User: The target is an MBL fold metallo-hydrolase from Eubacteriales.

Target sequence: MTYNLGDEILLKTAHNNHPGECLSYRIEHAGRSCCYVTDTEHYSVIDHHLSKFIKGSDIVIYDANFTDEEYNGYSGFDPKTGWGHSTWQEGIKLVQEAGAKKLVLFHHATHRTDAELDQIEIKAQAKYPDCIAAKEGMVLYI

Starting binder: QPMVIRIGYARADDADVVDEEDRRRPGITIRQPLPPNRSALPRSNSERVRYRFRNDVTGELSPIRTIDEETVRQ

In silico complex, binder last:
């Protein structure tokens, strides 16, 4: 759905795979675009509907609550299928498929330490250089 | 004009409190509950995202807005 909010602001919405029918947002202003994609679950395949929604966006803020290891229940983790969240690895696949630019990992799990986030960011940047883990007080320009 | 994205925490007991600088600047402000945990998250994504932009023609700054999910779900 596309909404003209006045002041040359466009809002686009898409339904998420999340209990309670949460929405993803795309805000467009002055030739720039920001996608806010949280409370969505990828399951096992790239969501081509979501890929189309974020296509070409300057920045995608993505629900990287889990790692793939946690989500799939490897290494002694309980699987997180059905929890309504996604992983940093899936975020990379999605932005690459969509031709988006900056990926911001957001909605971090409550147990995630700063040191763990630093390691996740290093691994993510090795696969997708334009990736950062969100931190309190972060300001981004696009 | 660059788009400015600000990421910050909103305390659960003062979720309506807005950083004075965020009130005076264009851009998108994204909030996360403080302390970060699943039980304190807002019910919808609209409660996490606030925005305000400068009109390119008039130079005027729009009111601060949140996304009203009841309006946009239809």
């Amino acid at each position: 759905m596309t909404y003209n909010l006045g002041d040359e602001i466009l809002l686009k919405t898409a339904h998420n795979n999340h209990p309670g029918e949460c929405l993803s947002y795309r805000i467009e202003h002055a030739g720039r675009s920001c996608c806010y994609v949280t409370d969505t679950e990828h399951y096992s395949v790239i969501d081509h509907h979501l890929s189309k929604f974020i296509k070409g966006s300057d920045i995608v803020i993505y629900d990287a609550n889990f790692t793939d290891e946690e989500y799939n229940g490897y290494s002694g983790f309980d699987p997180k299928t059905g929890w309504g969240h996604s992983t940093w690895q899936e975020g990379i696949k999605l932005v690459q498929e969509a031709g988006a630019k900056k990926l911001v990992l957001f909605h971090h799990a409550t147990h995630r330490t700063d040191a763990e986030l630093d390691q996740i960011e290093i691994k993510a940047q090795a696969k997708y250089p334009d990736c950062i883990a969100a931190k309190e007080g972060m300001v981004l320009y696009i | 004009q660059p788009m400015v994205i600000r990421i910050g925490y909103a305390r659960a007991d003062d979720a309506d409190v807005v950083d004075e600088e965020d009130r005076r600047r264009p851009g998108i402000t994204i909030r996360q509950p403080l302390p970060p945990n699943r039980s304190a998250l807002p019910r919808s994504n609209s409660e996490r995202v606030r925005y305000r932009f400068r009109n390119d023609v008039t130079g005027e700054l729009s009111p601060i807005r949140t996304i009203d999910e009841e309006t946009v779900r239809q």

Every structure and binding effect here is a computational prediction, with no experimental measurement behind it.

True or false: the mutation L61V weakens the binder's hold on the target.

Model: True, predicted binding is weaker. Binder L61 sits in a loop with no lasting target contact, yet with the shorter valine the binder cannot be placed reliably on the target. The contacts don't explain this. The starting design remains the running best.

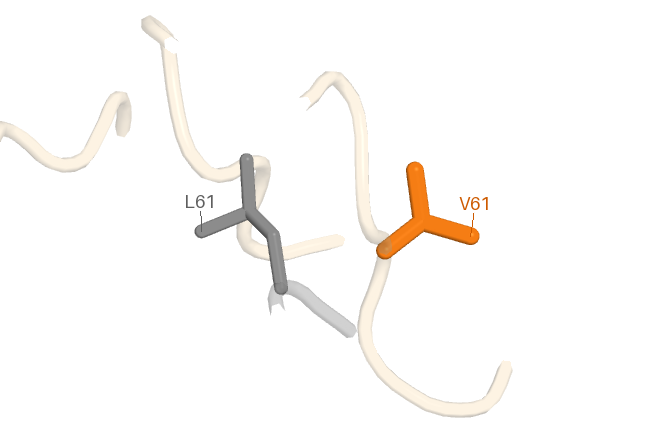
L61V laid onto the earlier design's pose, with the old side chain gray and the new one orange; target residues, blue in close-ups, are too distant to be drawn here. In every panel, a dashed line is a polar contact in that particular model; some don't hold up in repeat predictions, and the text doesn't count them.

User: Rank E69S against the running best: which binds more strongly?

Model: The running best is predicted to, so it stays. E69, in the binder's second helix, only brushes target L23 and Y25. With serine, no dependable binding arrangement emerges. The acidic group may matter more than those light contacts suggest.

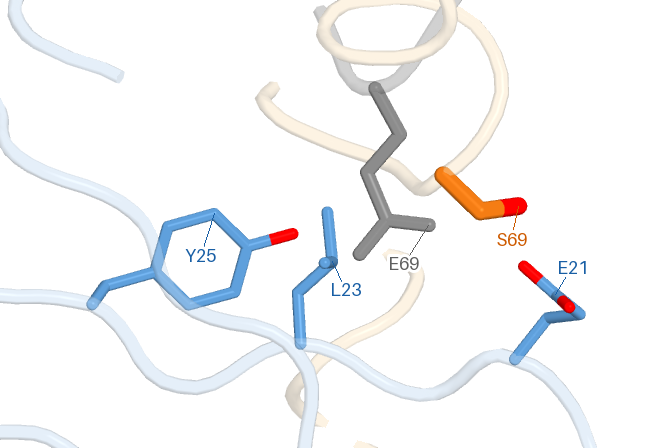
E69S with target E21, L23 and Y25.

User: Could R65K boost binding?

Model: No, it is expected to reduce binding, and R65 is kept. From the binder's fifth strand, this arginine hydrogen-bonds to the backbone of target L5 and forms a salt bridge with target D7. The lysine variant has no well-defined placement. Lysine keeps the charge, but probably cannot serve both partners as arginine's broad guanidinium group does.

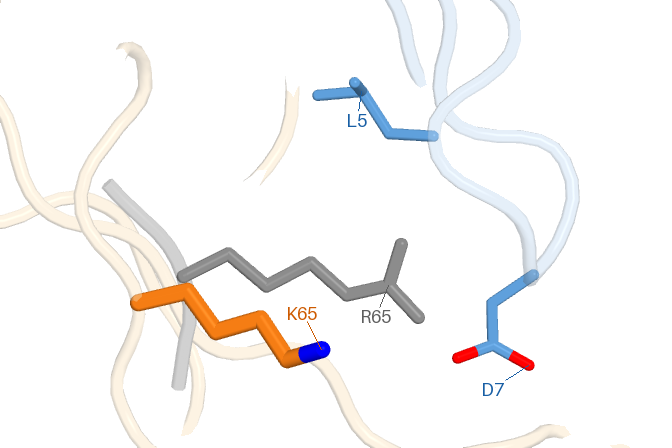
R65K with target L5 and D7.

User: Is binding gained or reduced with N37F?

Model: Reduced, in the prediction, so the mutation is dropped. N37 lies in a binder loop and just grazes target T110. With phenylalanine, the binder's position becomes uncertain. Such a marginal contact may offer nowhere to bury an aromatic ring.

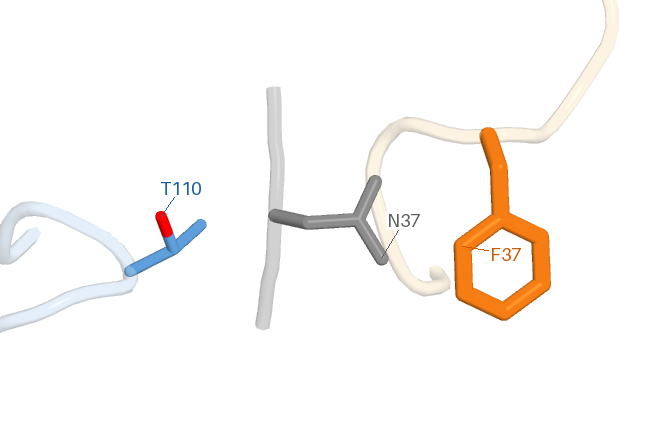
N37F laid onto the earlier design's pose, with target T110.

User: What do P42L and V49A together do to the binder's affinity?

Model: They raise predicted affinity greatly, and this variant becomes the running best. In the binder's third strand, P42 has no stable target contact, whereas L42 rests against target I27. In the fourth strand, V49 lies against target Y36, while the smaller A49 meets target Y25.

The whole binder also shifts. Its R6, I7 and P26 gain contacts with target G137, I61 and F106, respectively, while its M3, I7 and I28 lose their packing against target R32, M138 and I27. Leucine plausibly adds a hydrophobic anchor while alanine leaves room to settle, but neither mutation is tested alone, so the credit belongs to the pair.

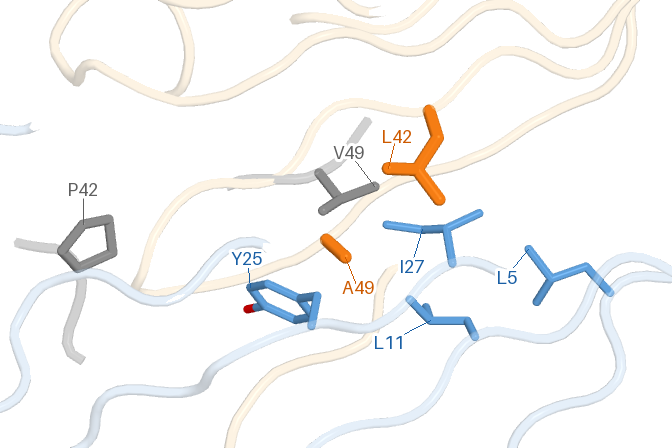
P42L and V49A, with the old binder laid onto the new pose beside target L5, L11, Y25 and I27.

User: Does combining I7W and L34M weaken or strengthen the binder's grip?

Model: It weakens the predicted grip sharply, and neither is kept. I7, in the binder's first strand, nestles against target I61, F106 and A134, with backbone hydrogen bonds to target G137 and M138. L34, in the second strand, contacts target D7 and I9. The double mutant finds no reliable fit. Tryptophan may be too bulky for its site, though L34M could also contribute.

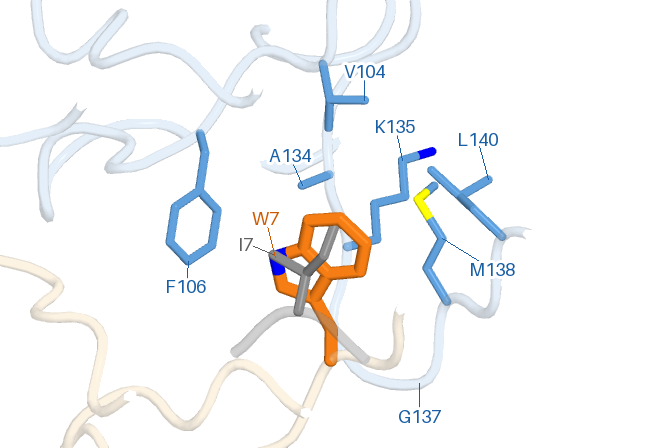
I7W with target residues including F106, A134, G137 and M138.

User: True or false: P2E makes this a weaker binder.

Model: True, it is predicted to be much weaker, so P2 stays. This proline, in the binder's N-terminal loop, lies against target Y141, and with glutamate no convincing complex forms. A proline ring suits an aromatic face, and a flexible, charged side chain is probably a poor substitute.

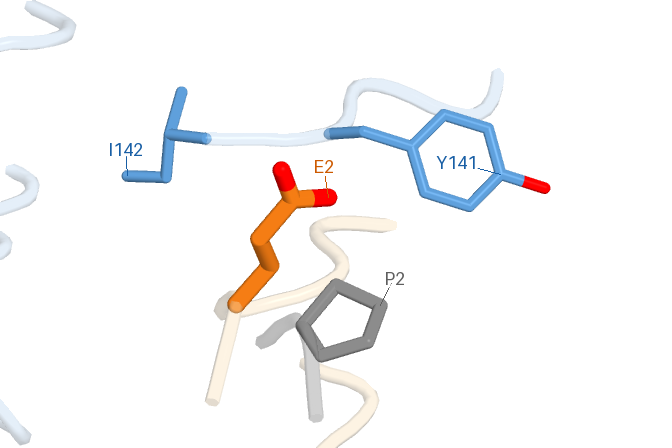
P2E with target Y141 and I142.

User: Which binds more strongly, E69R or the running best?

Model: The running best, by a wide predicted margin. In that design, binder E69 hydrogen-bonds to target H15 and lies against target E21 despite their like charges. Arginine keeps a hydrogen bond to that histidine, packs against both residues and replaces the repulsion with a salt bridge.

That looks attractive, so the local contacts don't explain the result. Elsewhere, binder P2, R6 and T71 lose their packing with target Y141, G137 and Y3, respectively, suggesting that accommodating arginine disturbs the wider fit. E69 is retained.

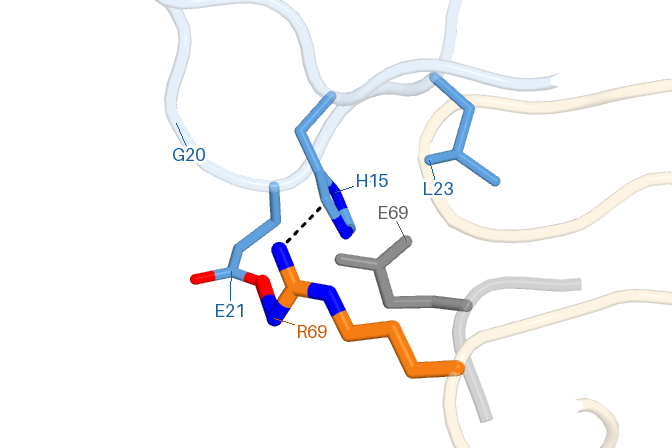
E69R with target H15, G20, E21 and L23.

User: Could R11D improve binding?

Model: No, computed binding falls steeply, and R11 stays. This binder loop residue skims target E136 and G137, while aspartate makes no persistent contact. Binder R6 and F53 also lose their packing against target G137 and L5, and binder N45 loses its backbone hydrogen bond to target Y25. Putting a negative charge near target E136 may be what unsettles the interface.

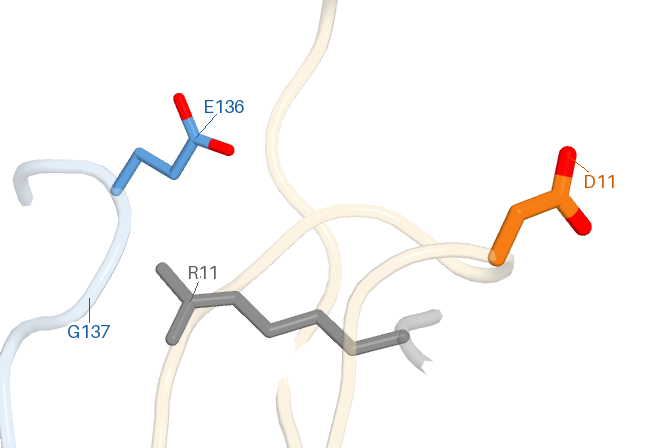
R11D with target E136 and G137.

User: Is binding gained or reduced with I7L plus E47F?

Model: Greatly reduced, by prediction, so both are discarded. Binder L7 keeps the backbone bonds to target G137 and M138 but loses isoleucine's packing against target I61, F106 and A134. In a binder loop, E47 scarcely reaches target Y25, whereas F47 presses against target Y25 and Y36.

The binder shifts too. Its M3, I28 and I30 gain contacts with target R32, I27 and Y36, while its R6, P26 and I28 lose those with target G137, F106 and Y36. The new aromatic contacts apparently fail to offset the losses, but this step cannot separate the two mutations.

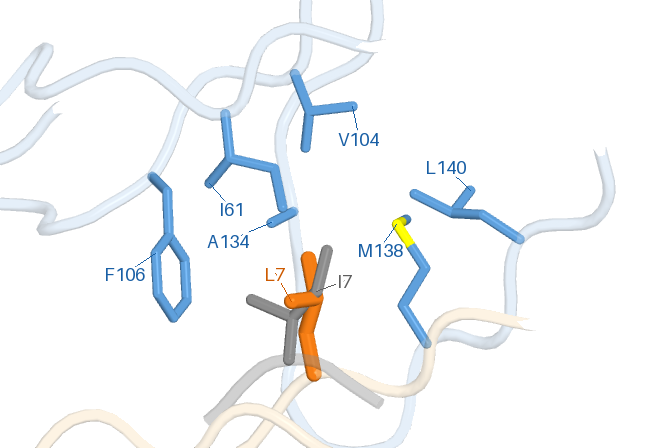
I7L with target residues including I61, F106, A134 and M138.

User: What does R73K do to affinity?

Model: Nothing meaningful: predicted affinity holds steady, and the running best keeps R73. From the binder's second helix, either residue forms a salt bridge with target E21, so a positive charge seems sufficient here.

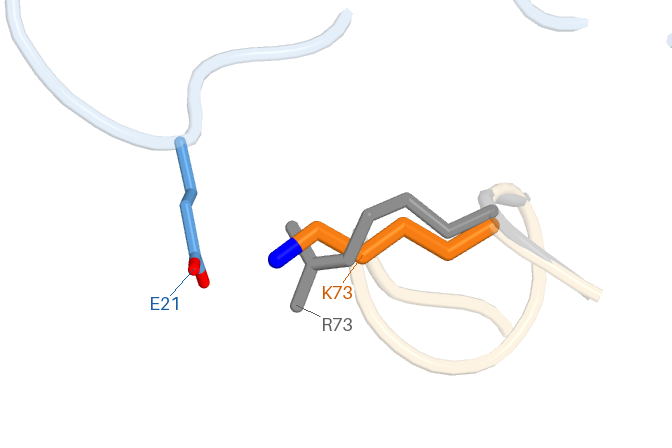
R73K with target E21.

User: Does E47L weaken or strengthen the grip?

Model: It weakens the modelled grip severely and is not kept. Binder E47 makes only glancing contact with target Y25, yet leucine leaves the binder without a reliable placement. That contact hardly explains the loss. The loop may need a polar or charged residue here, which would also fit the step containing E47F.

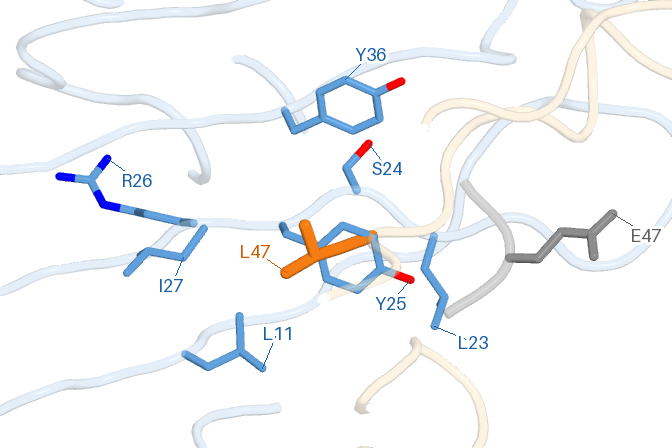
E47L laid onto the earlier design's pose, with target residues including L23, Y25, I27 and Y36.

User: True or false: Y51I weakens binding.

Model: True, the computed loss is large, so Y51 stays. From the binder's fourth strand, this tyrosine leans on target L5. With isoleucine, the complex is poorly defined. Hydrophobicity alone seems insufficient, and the ring's reach or flat shape may be needed.

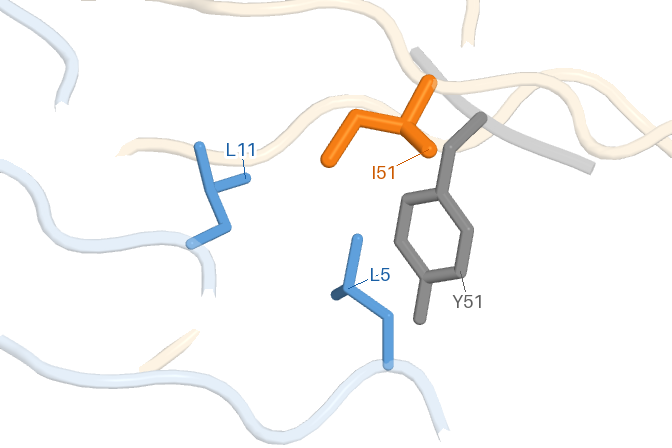
Y51I laid onto the earlier design's pose, with target L5 and L11.

User: How does E69D rank against the running best?

Model: They look equivalent in the predictions, and E69 stays. Binder D69 preserves the hydrogen bond to target H15 and the contact with the like-charged target E21. Since serine and arginine both fare worse in their steps, an acidic group appears to matter more than its exact reach.

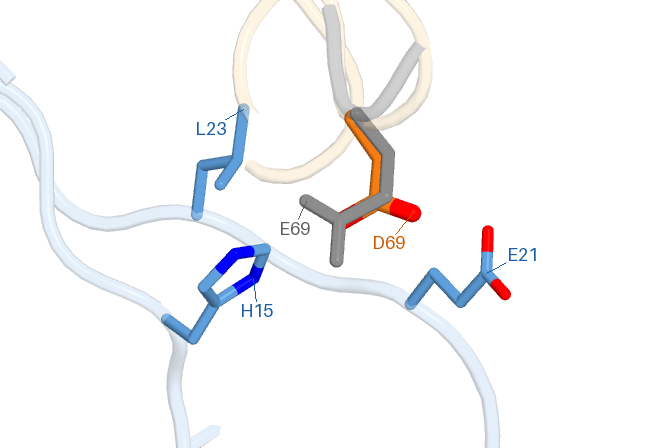
E69D with target H15, E21 and L23.

User: Could S44I boost binding?

Model: Yes, it is predicted to, and it joins P42L and V49A in the running best. S44, in the binder's third strand, contacts target Y25. Isoleucine keeps that contact and extends to target I27 and Y36, so its branched, nonpolar side chain probably covers this hydrophobic patch better.

Binder F53 also gains contact with target G6. The improvement comes despite binder Q32 losing its hydrogen bond to target H29 and binder L42 losing contact with target I27.

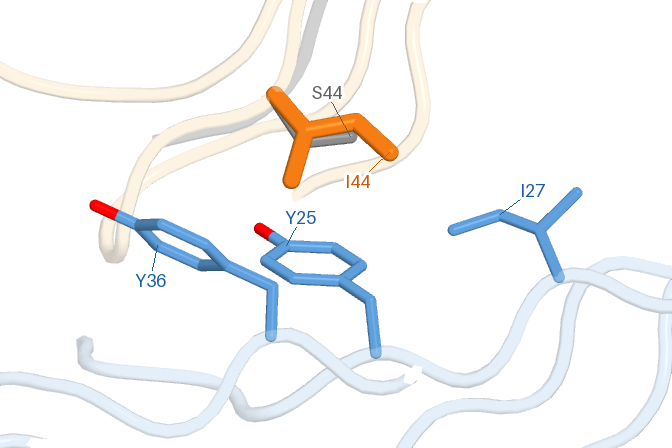
S44I with target Y25, I27 and Y36.

User: Is binding gained or reduced with G8R?

Model: Predicted binding is reduced, so G8 remains. At this position in the binder's first strand, glycine and arginine alike only graze target F106 and E136, and no salt bridge appears. Binder I7 trades packing against target L140 for M138, and binder R6 loses contact with target G137. The added bulk may nudge the strand without earning a useful contact of its own.

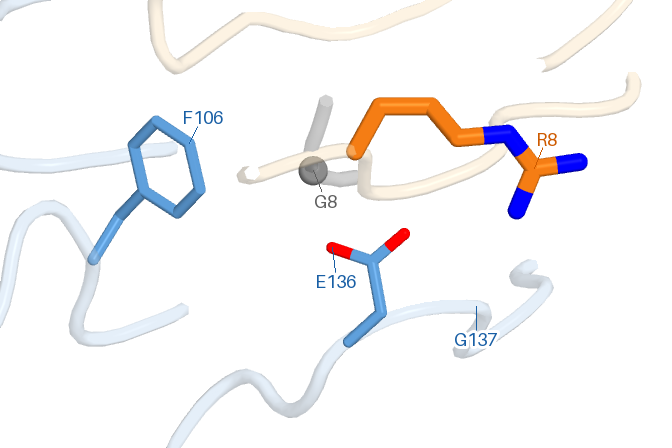
G8R with target F106, E136 and G137.

User: What does P36G do to affinity?

Model: Computed affinity stays about level, and the running best is unchanged. Neither residue at this binder loop position keeps in contact with the target. Nearby, binder L34 loses its packing against target I9, apparently at little cost.

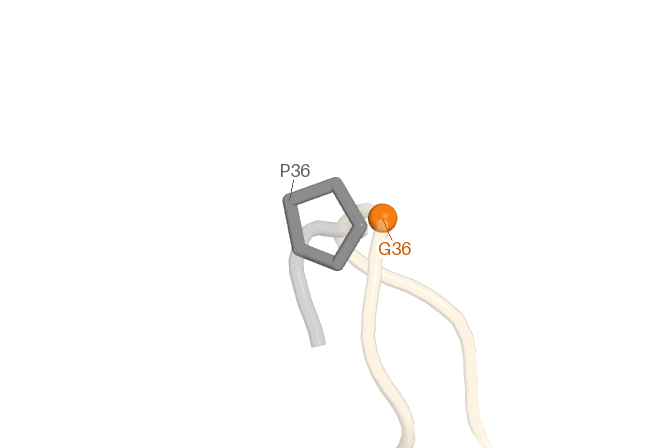
P36G, with no target residue near enough to be drawn.

User: Do I7R and T71M together weaken or strengthen the grip?

Model: They weaken the predicted grip greatly, and neither is carried forward. Binder R7 retains the backbone bonds and the contacts with target F106 and A134, but loses those with target I61 and L140. In the binder's second helix, T71 rests against target Y3, which M71 only brushes. Binder E69 gains contact with target L23.

A charge in the hydrophobic site around binder position 7 is plausibly costly, though the looser contact at position 71 may share the blame.

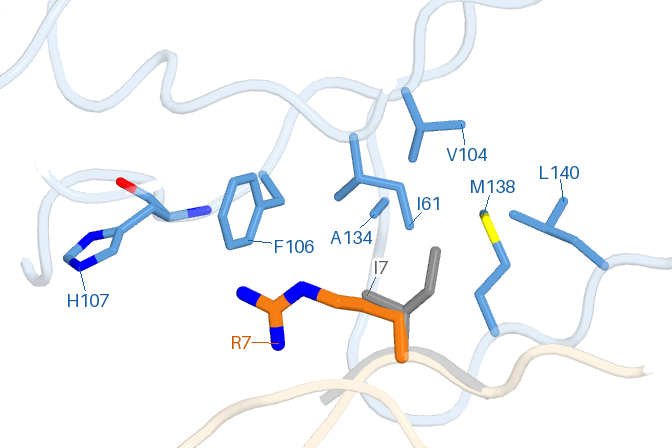
I7R with target residues including I61, F106, A134 and L140.

User: Which design is best overall?

Model: The one carrying P42L, S44I and V49A. It is predicted to bind far more strongly than the starting design, and its interface is modelled with confidence.

Its sequence: QPMVIRIGYARADDADVVDEEDRRRPGITIRQPLPPNRSALLRINSERARYRFRNDVTGELSPIRTIDEETVRQ

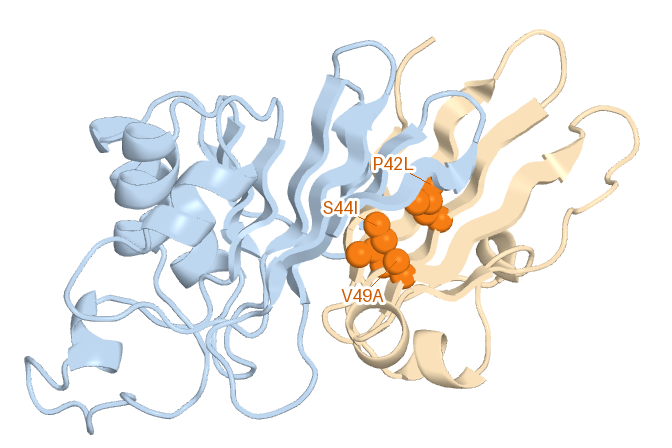
The whole final complex, with the target pale blue, the binder pale orange and the side chains that differ from the start as orange spheres.

User: What does this target want from a binder?

Model: The predictions favor nonpolar coverage of target Y25, I27 and Y36. Isoleucine at binder position 44 is the clearest example, on top of the pairing of L42 with a small A49. They also favor a first strand that pairs its backbone with target G137, M138 and L140, with binder I7 fitted against target I61, F106, A134 and L140. Tryptophan, leucine and arginine at position 7 all fare badly, although each comes with a second mutation.

Around these sites, the preferred binder keeps proline at 2 against target Y141 and tyrosine at 51 against target L5. It has glutamate or aspartate at 69 for target H15, and arginine or lysine at 73 for target E21. Arginine beats lysine at binder position 65, at least in the starting design.

The predictions argue against aspartate at binder position 11, arginine at 8, and serine or arginine at 69, even where a new salt bridge looks inviting. They also discourage treating lightly engaged binder loops as free to change: P36G is tolerated, but N37F, E47L and L61V all lower expected binding.